# Side-chain replacements in a nanobody against a Mesorhizobium carrier domain

The target is a carrier domain-containing protein from an unclassified Mesorhizobium.

Target sequence: MDTLDLLRSALLEECGVEPNTVASSTHLLNDLDIDSLDLLRASYRIERTCGVKLPVQQWIALEYGDAAVEKSPFLVEEVCRYIEGVMNEPPGEKKFGVLGKD

Starting nanobody, numbered sequentially along the chain: QVQLAESGGGLVQAGGSLRLSCAASGRGFFVTPDGWFRQAPGKERDFVAGIGLGSGSTYYADSVKGRFTITRDNYKNTLYLQMDSLKPEDTAVYYCKGKEFNFRRKEFYDVWGQGTLVTVSS

Computed backbone of the complex, before any changes:
């Protein structure tokens, strides 16, 4: 399954976002009208579907905190890159996002 | 409801050590603990130590530099304050502060714990 299609499906099912409004350059928080509950439900659906826990709290700290970042972790292309990176990680090396696995 | 829960306070002799902990509860509220403050009787709440949300940079009040160490375990979403070489002047209620993210405004707001008492006797 294409990772972008996985993300689009989660956003449709949990947030009511039409898939063709979601492109690689879309920013999940700035470009979509979703709230915290919507984001949590979508992230939980992704976790159930592909086993990848999204470190949303760390992404919020990176984007809105005191660090300088070159690319927002909430860009669809960056979310997809993160999911693919975790799915391709060798067994026995379980690090999720920057940190903050629950 | 977002809650910060401090623990580790108590009575200790001067020169002793304590480790305070602050855990954020409620996974759906996006709260990150980031600082410690203290309030002695009859005084205002004073900054003790802080840690940057994204950067992890640490900051200390002059009165505690070299004696106190702030750390954060992002995996447990828990903030710590290691307090060494304690003095009677460190006696206070210690408060944990955190940042809650508001998705509508895209801004952080301060949240506070209820405090834990530290008493340092001579």
């Amino acid at each position: 399954m294409d990772t972008l299609d996985l993300l689009r499906s989660a956003l449709l099912e949990e947030c009511g976002v039409e898939p063709n409004t979601v492109a690689s350059s879309t920013h999940l928080l700035n470009d979509l009208d979703i709230d915290s509950l919507d984001l949590l439900r979508a992230s939980y659906r992704i976790e159930r579907t592909c086993g990848v826990k999204l470190p949303v709290q760390q992404w919020i700290a990176l984007e809105y905190g005191d660090a300088a970042v070159e690319k927002s972790p909430f860009l669809v292309e960056e979310v997809c890159r993160y999911i693919e990176g975790v799915m391709n990680e060798p067994p026995g090396e379980k690090k999720f996002g920057v940190l903050g696995k629950d | 409801q977002v809650q910060l829960a401090e623990s580790g306070g108590g009575l200790v002799q001067a020169g002793g050590s304590l480790r305070l902990s602050c855990a954020a509860s409620g996974r759906g509220f996006f709260v990150t603990p980031d600082g410690w403050f203290r309030q002695a009787p009859g005084k205002e709440r004073d900054f003790v130590a802080g840690i940057g949300l994204g950067s992890g940079s640490t900051y200390y009040a002059d009165s505690v530099k070299g004696r106190f160490t702030i750390t954060r375990d992002n995996y447990k979403n828990t903030l710590y304050l290691q307090m060494d070489s304690l003095k009677p002047e460190d006696t206070a209620v210690y408060y944990c502060k955190g940042k809650e993210f508001n998705f509508r405004r895209k801004e952080f707001y301060d949240v506070w714990g209820q405090g834990t008492l530290v008493t340092v006797s001579s």

All structures and effects are computed, not measured, by comparing predicted interfaces.

## F30P and F101W

The binder's F30, in CDR1, rests against target S36, L40, V56, Q57 and I60; its F101, in CDR3, meets I60 and Y64. Do F30P and F101W leave predicted binding unchanged?

Result: No, it falls sharply, and the candidate has no reliable placement. Proline restricts the backbone and tryptophan needs extra room, so either could be responsible.

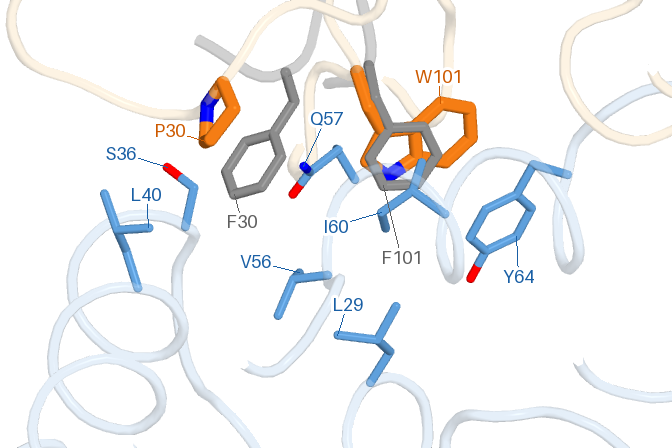
F30P and F101W near target L40, I60 and Y64, with old side chains gray, new ones orange and target residues blue. Only one of the repeated predictions is pictured each time, with dashes for its possible hydrogen bonds; the text counts only contacts that most of the models share.

## G52I and G54R

In CDR2, G52 grazes target D66 and G54 hydrogen-bonds to it through the backbone. Would G52I with G54R strengthen the predicted grip?

Result: No, it weakens greatly, leaving the pose uncertain. Losing two flexible glycines may distort the loop.

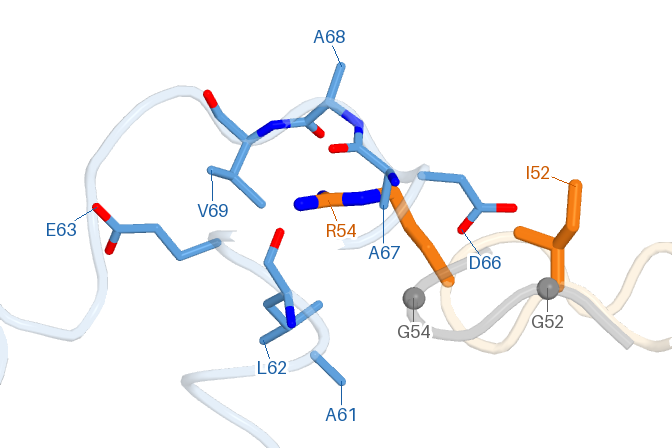
G52I and G54R near target D66 and A67, overlaid on the earlier pose.

## G54R and F101Y

G54R alters the residue bonded to target D66, while F101Y adds a hydroxyl to the ring against I60 and Y64. Is this candidate predicted to bind more strongly than the working design, or more weakly?

Result: Much more weakly, with no dependable pose. Arginine could in principle pair with D66, but nothing here supports that.

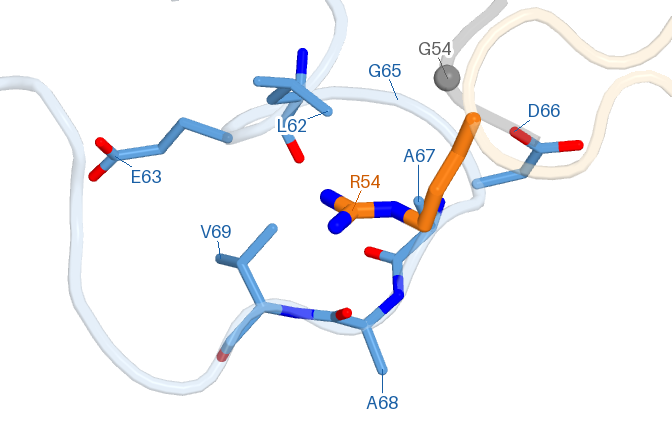
G54R near target L62 and D66, overlaid on the earlier pose.

## T32Q and L53H

CDR1's T32 hydrogen-bonds to target Q57, and CDR2's L53 lies against G65. Is modelled binding unchanged by T32Q and L53H?

Result: No, it drops steeply. Placement is too uncertain to show whether the longer amide or the more polar histidine is the problem.

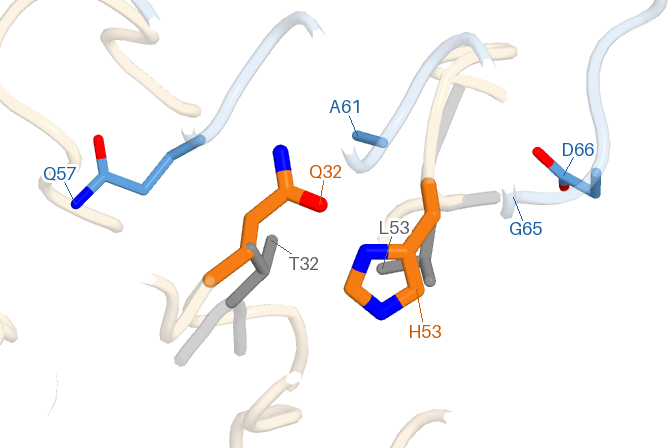
T32Q and L53H beside target Q57 and G65.

## Y59E and F108W

CDR2's Y59 brushes target D66, and CDR3's F108 sits against I60 and Y64. Would Y59E and F108W tighten the predicted hold?

Result: No, it loosens. W108 adds contact with target A61 and a hydrogen bond to Y64's backbone, and binder Y75 reaches target F96. However, E59 makes no lasting contact and binder K106 leaves target L29. Repulsion between E59 and D66 may contribute.

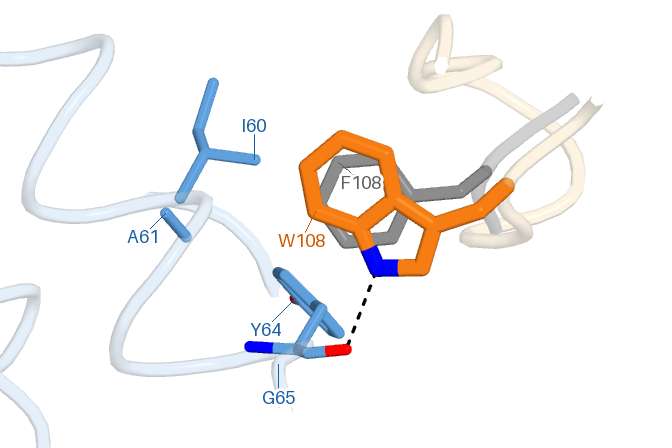
F108W beside target I60, A61 and Y64.

## G52Y and F101T

G52Y puts a ring where glycine skims target D66, and F101T removes the ring against I60 and Y64. Does the prediction describe a stronger binder or a weaker one?

Result: A far weaker one, with an unresolved pose. Threonine may be too small to cover that hydrophobic patch, though G52Y could also be responsible.

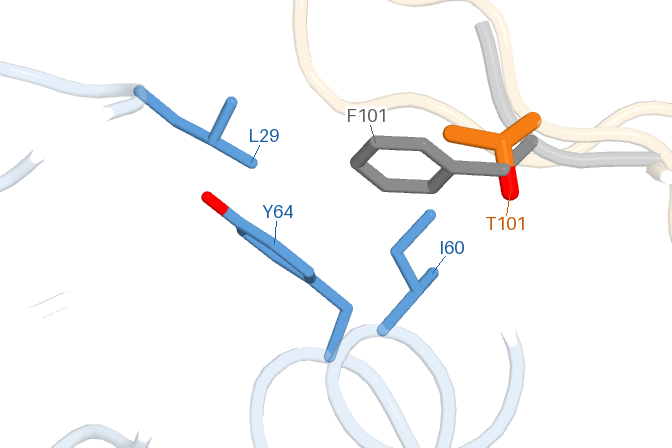
F101T near target I60 and Y64, overlaid on the earlier pose.

## T32Q and G54L

T32 and G54 hydrogen-bond to target Q57 and D66, respectively. Do T32Q and G54L leave computed binding as it is?

Result: No, it declines greatly. Q32 bonds to target Q57's backbone, and L54 lies against A61 and L62. But binder positions 54 and 55 lose their bonds to D66, and binder V31 loses its bond to Q57. The new packing apparently does not compensate.

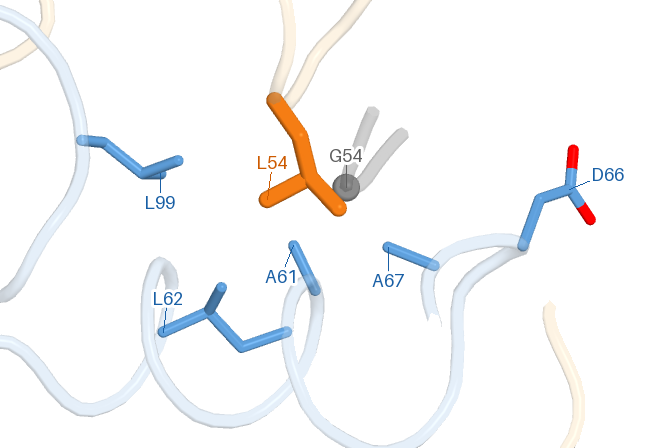
G54L beside target A61, L62 and D66.

## T32N and G54Y

T32N offers an amide in place of the hydroxyl at target Q57, while G54Y adds a ring to the residue bonded to D66. Would the predicted grip improve?

Result: No, it is much weaker. With no trustworthy pose, the two effects cannot be separated.

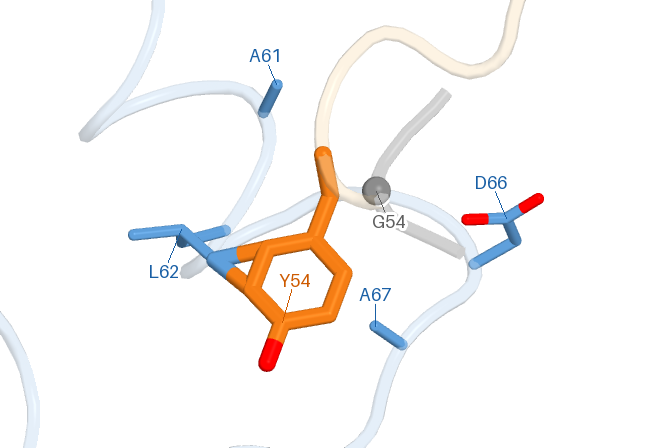
G54Y beside target A61, L62, D66 and A67.

## G52L and F101Y

G52L enlarges the residue grazing target D66, and F101Y makes the ring against I60 and Y64 more polar. Is stronger or weaker binding expected?

Result: Far weaker, with no settled placement. Burying an unpaired hydroxyl could be costly, but F101Y again has a companion replacement.

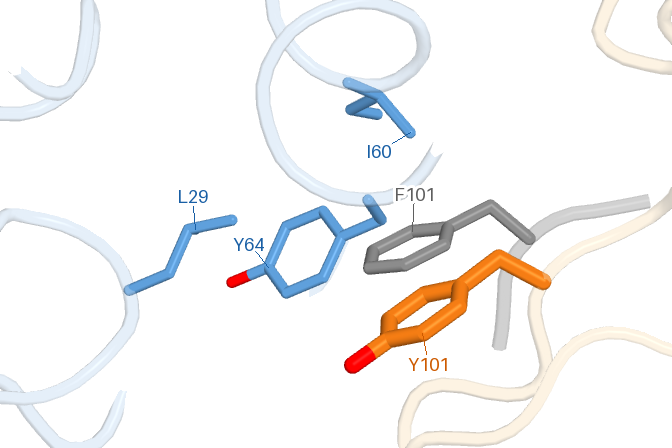
F101Y near target I60 and Y64, overlaid on the earlier pose.

## G54S and F101I

G54's backbone bonds to target D66, and F101 covers I60 and Y64. Is predicted binding unaffected by G54S and F101I?

Result: No, it falls heavily, and the pose is unreliable. Isoleucine remains hydrophobic, so the flat ring may matter, unless serine is the cause.

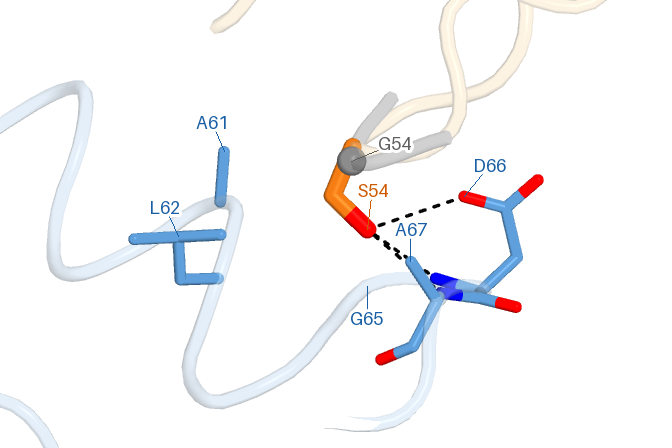
G54S beside target G65, D66 and A67.

## G52E and F101S

G52E brings an acid to the position skimming target D66, and F101S shrinks the residue against I60 and Y64. Would the modelled grip strengthen?

Result: No, it weakens severely, without a credible pose. Charge repulsion and lost hydrophobic cover are both plausible reasons.

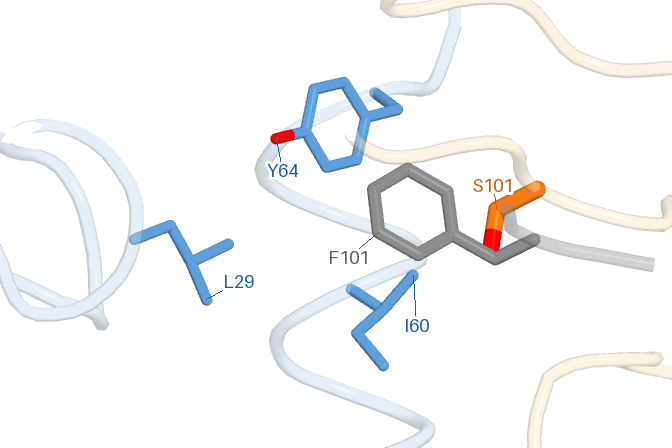
F101S beside target L29, I60 and Y64.

## G54Y and F103M

G54 bonds to target D66, while CDR3's F103 nestles against L29, S36, L39 and I60. Do G54Y and F103M make a stronger or weaker predicted binder?

Result: A stronger one, which becomes the working design. Y54 keeps the backbone bond and adds packing against target A61, L62, A67 and L99. M103 touches target L29, D35 and S36. Tyrosine plausibly covers surface that glycine leaves bare, but it fares badly alongside T32N, so its companion matters.

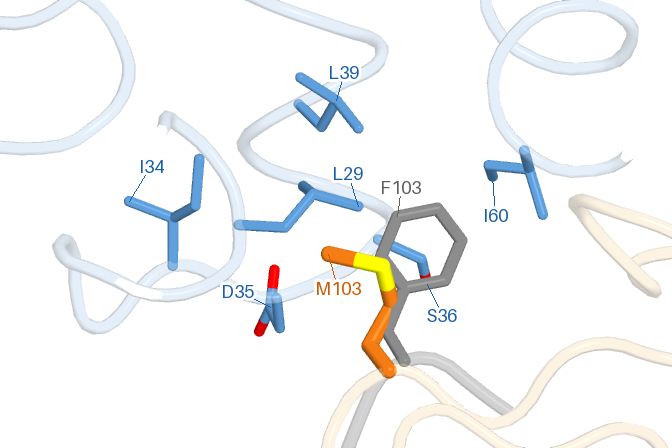
F103M beside target L29, D35, S36 and L39.

## Y54V and F101W

Y54 now spans target A61, L62, A67 and L99 and bonds to D66; F101 meets L29, I60 and Y64. Do Y54V and F101W preserve predicted binding?

Result: No, it drops far below the working design, and placement is doubtful. Valine may lack the reach, or tryptophan may crowd its site.

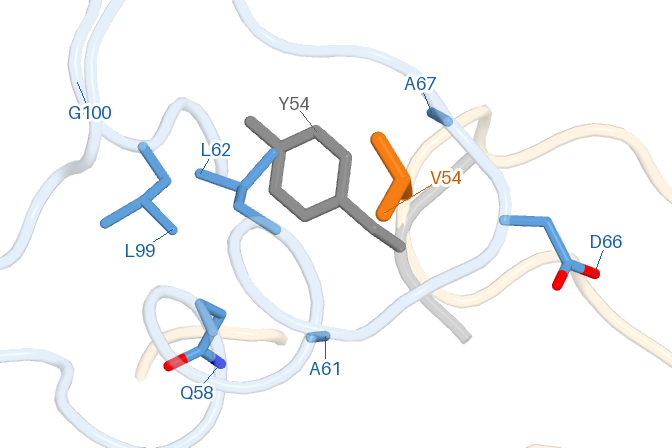
Y54V beside target A61, L62 and A67.

## F30I and S55Y

F30 contacts target S36, L39, L40, V56, Q57 and I60, and CDR2's S55 hydrogen-bonds to D66. Would F30I and S55Y firm up the predicted grip?

Result: Yes, and both carry forward. I30 retains target S36, L40, V56 and I60, while Y55 lies against A67. Binder framework residues N74 and Y75 engage target Q58 and K53, respectively. Several hydrogen bonds to target Q57 and D66 disappear, suggesting that better packing can outweigh them.

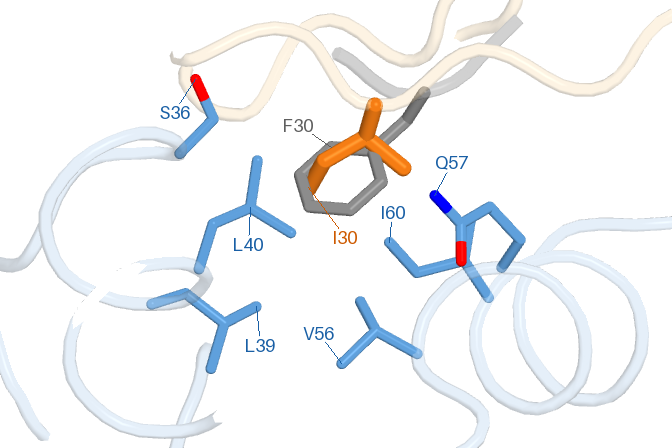
F30I beside target S36, L40, V56 and I60.

## G28P and K106T

CDR1's G28 hydrogen-bonds through its backbone to target S36, and CDR3's K106 leans on Y64. With G28P and K106T, is predicted binding stronger or weaker?

Result: Much weaker, with no convincing pose. Proline lacks a backbone NH and may reshape the loop, while threonine lacks lysine's reach.

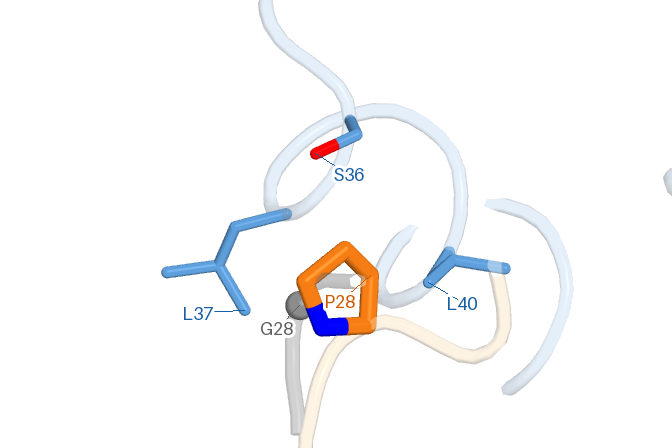
G28P near target S36 and L37, overlaid on the earlier pose.

## T32L and G52K

T32 now only brushes target Q57, and G52 has no persistent contact. Do T32L and G52K leave modelled binding unchanged?

Result: No, it rises, and this becomes the working design. L32 packs against target Q57 and A61, plausibly replacing a spent polar contact with a hydrophobic one. K52 only grazes target D66, though its charge may help. Binder Y54 and Y55 gain contacts around D66 and A67.

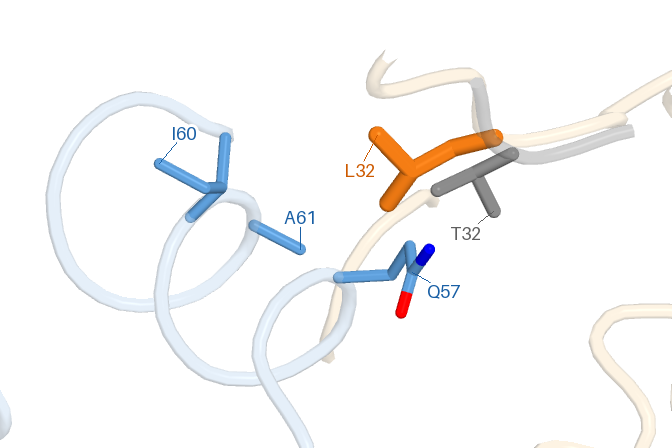
T32L beside target Q57, I60 and A61.

## I30L and Y55P

I30 touches target S36 and L40, and Y55 covers D66 and A67. Would I30L and Y55P strengthen the expected hold?

Result: No, it weakens greatly. L30 trades target L40 for I60, and P55 loses steady contact. The backbone bonds from binder G28 to target S36 and binder Y54 to target D66 vanish, suggesting that both loops shift.

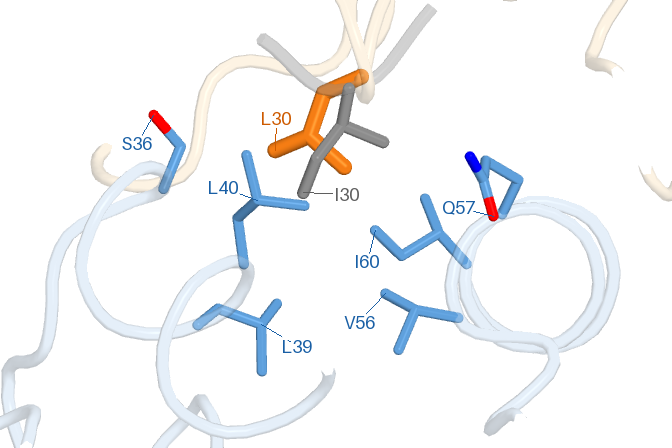
I30L beside target S36, L40 and I60.

## L32R and Y54R

L32 lies against target Q57 and A61; Y54 covers A61, L62 and A67 and bonds to D66. Do L32R and Y54R give stronger or weaker predicted binding?

Result: Far weaker, with an indeterminate pose. Two charged side chains probably suit the nonpolar surface around target A61 poorly.

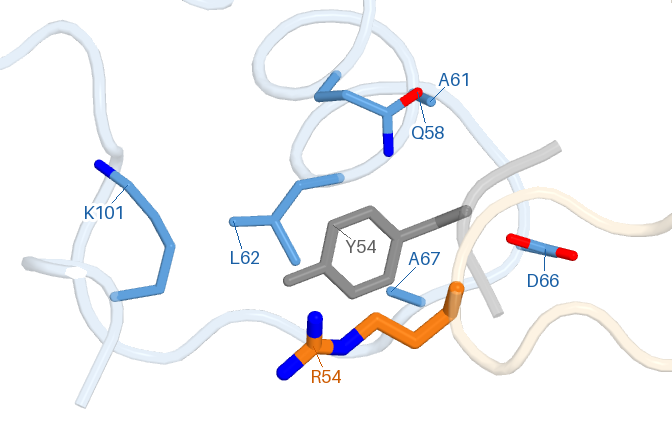
Y54R near target A61, L62 and D66, overlaid on the earlier pose.

## What this target wants

The best design carries F30I, T32L, G52K, G54Y, S55Y and F103M. It is predicted to bind far better than the start, with a confidently modelled interface.

Final sequence: QVQLAESGGGLVQAGGSLRLSCAASGRGFIVLPDGWFRQAPGKERDFVAGIKLYYGSTYYADSVKGRFTITRDNYKNTLYLQMDSLKPEDTAVYYCKGKEFNMRRKEFYDVWGQGTLVTVSS

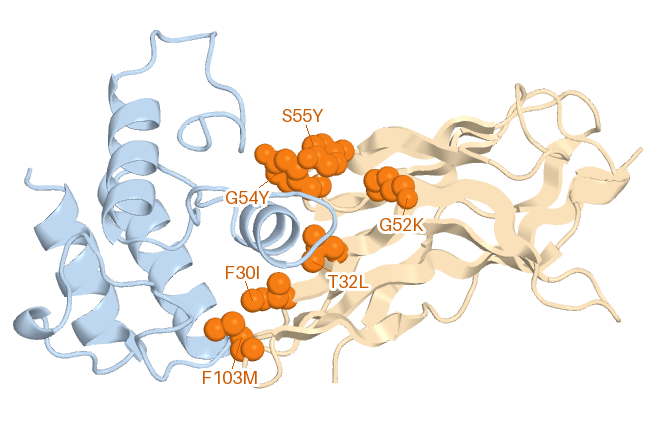
The whole final complex, with the target pale blue, the binder pale orange and the replaced side chains as orange spheres.

The predictions favor hydrophobic cover, although paired replacements leave individual contributions uncertain. In CDR1, they favor isoleucine at 30 against target S36 and L40, and leucine at 32 against Q57 and A61. In CDR2, they favor tyrosines at 54 and 55 over target A61, L62, D66 and A67, with lysine tolerated at 52. Backbone hydrogen bonds accompany this packing, from binder G28 to target S36 and from binder L53 and Y54 to target D66.

In CDR3, the favored arrangement keeps phenylalanines at 101 and 108 on target I60 and Y64, flexible methionine at 103 between L29 and L39, and lysine at 106 along L29 and Y64. The binder's framework N74, Y75 and N77 add contacts around target K53, Q57, Q58 and F96.

The predictions discourage replacing F101, since every candidate that does so fares far worse. The same caution applies to proline at 28, 30 or 55, arginine at 54, and glutamine, asparagine or arginine at 32.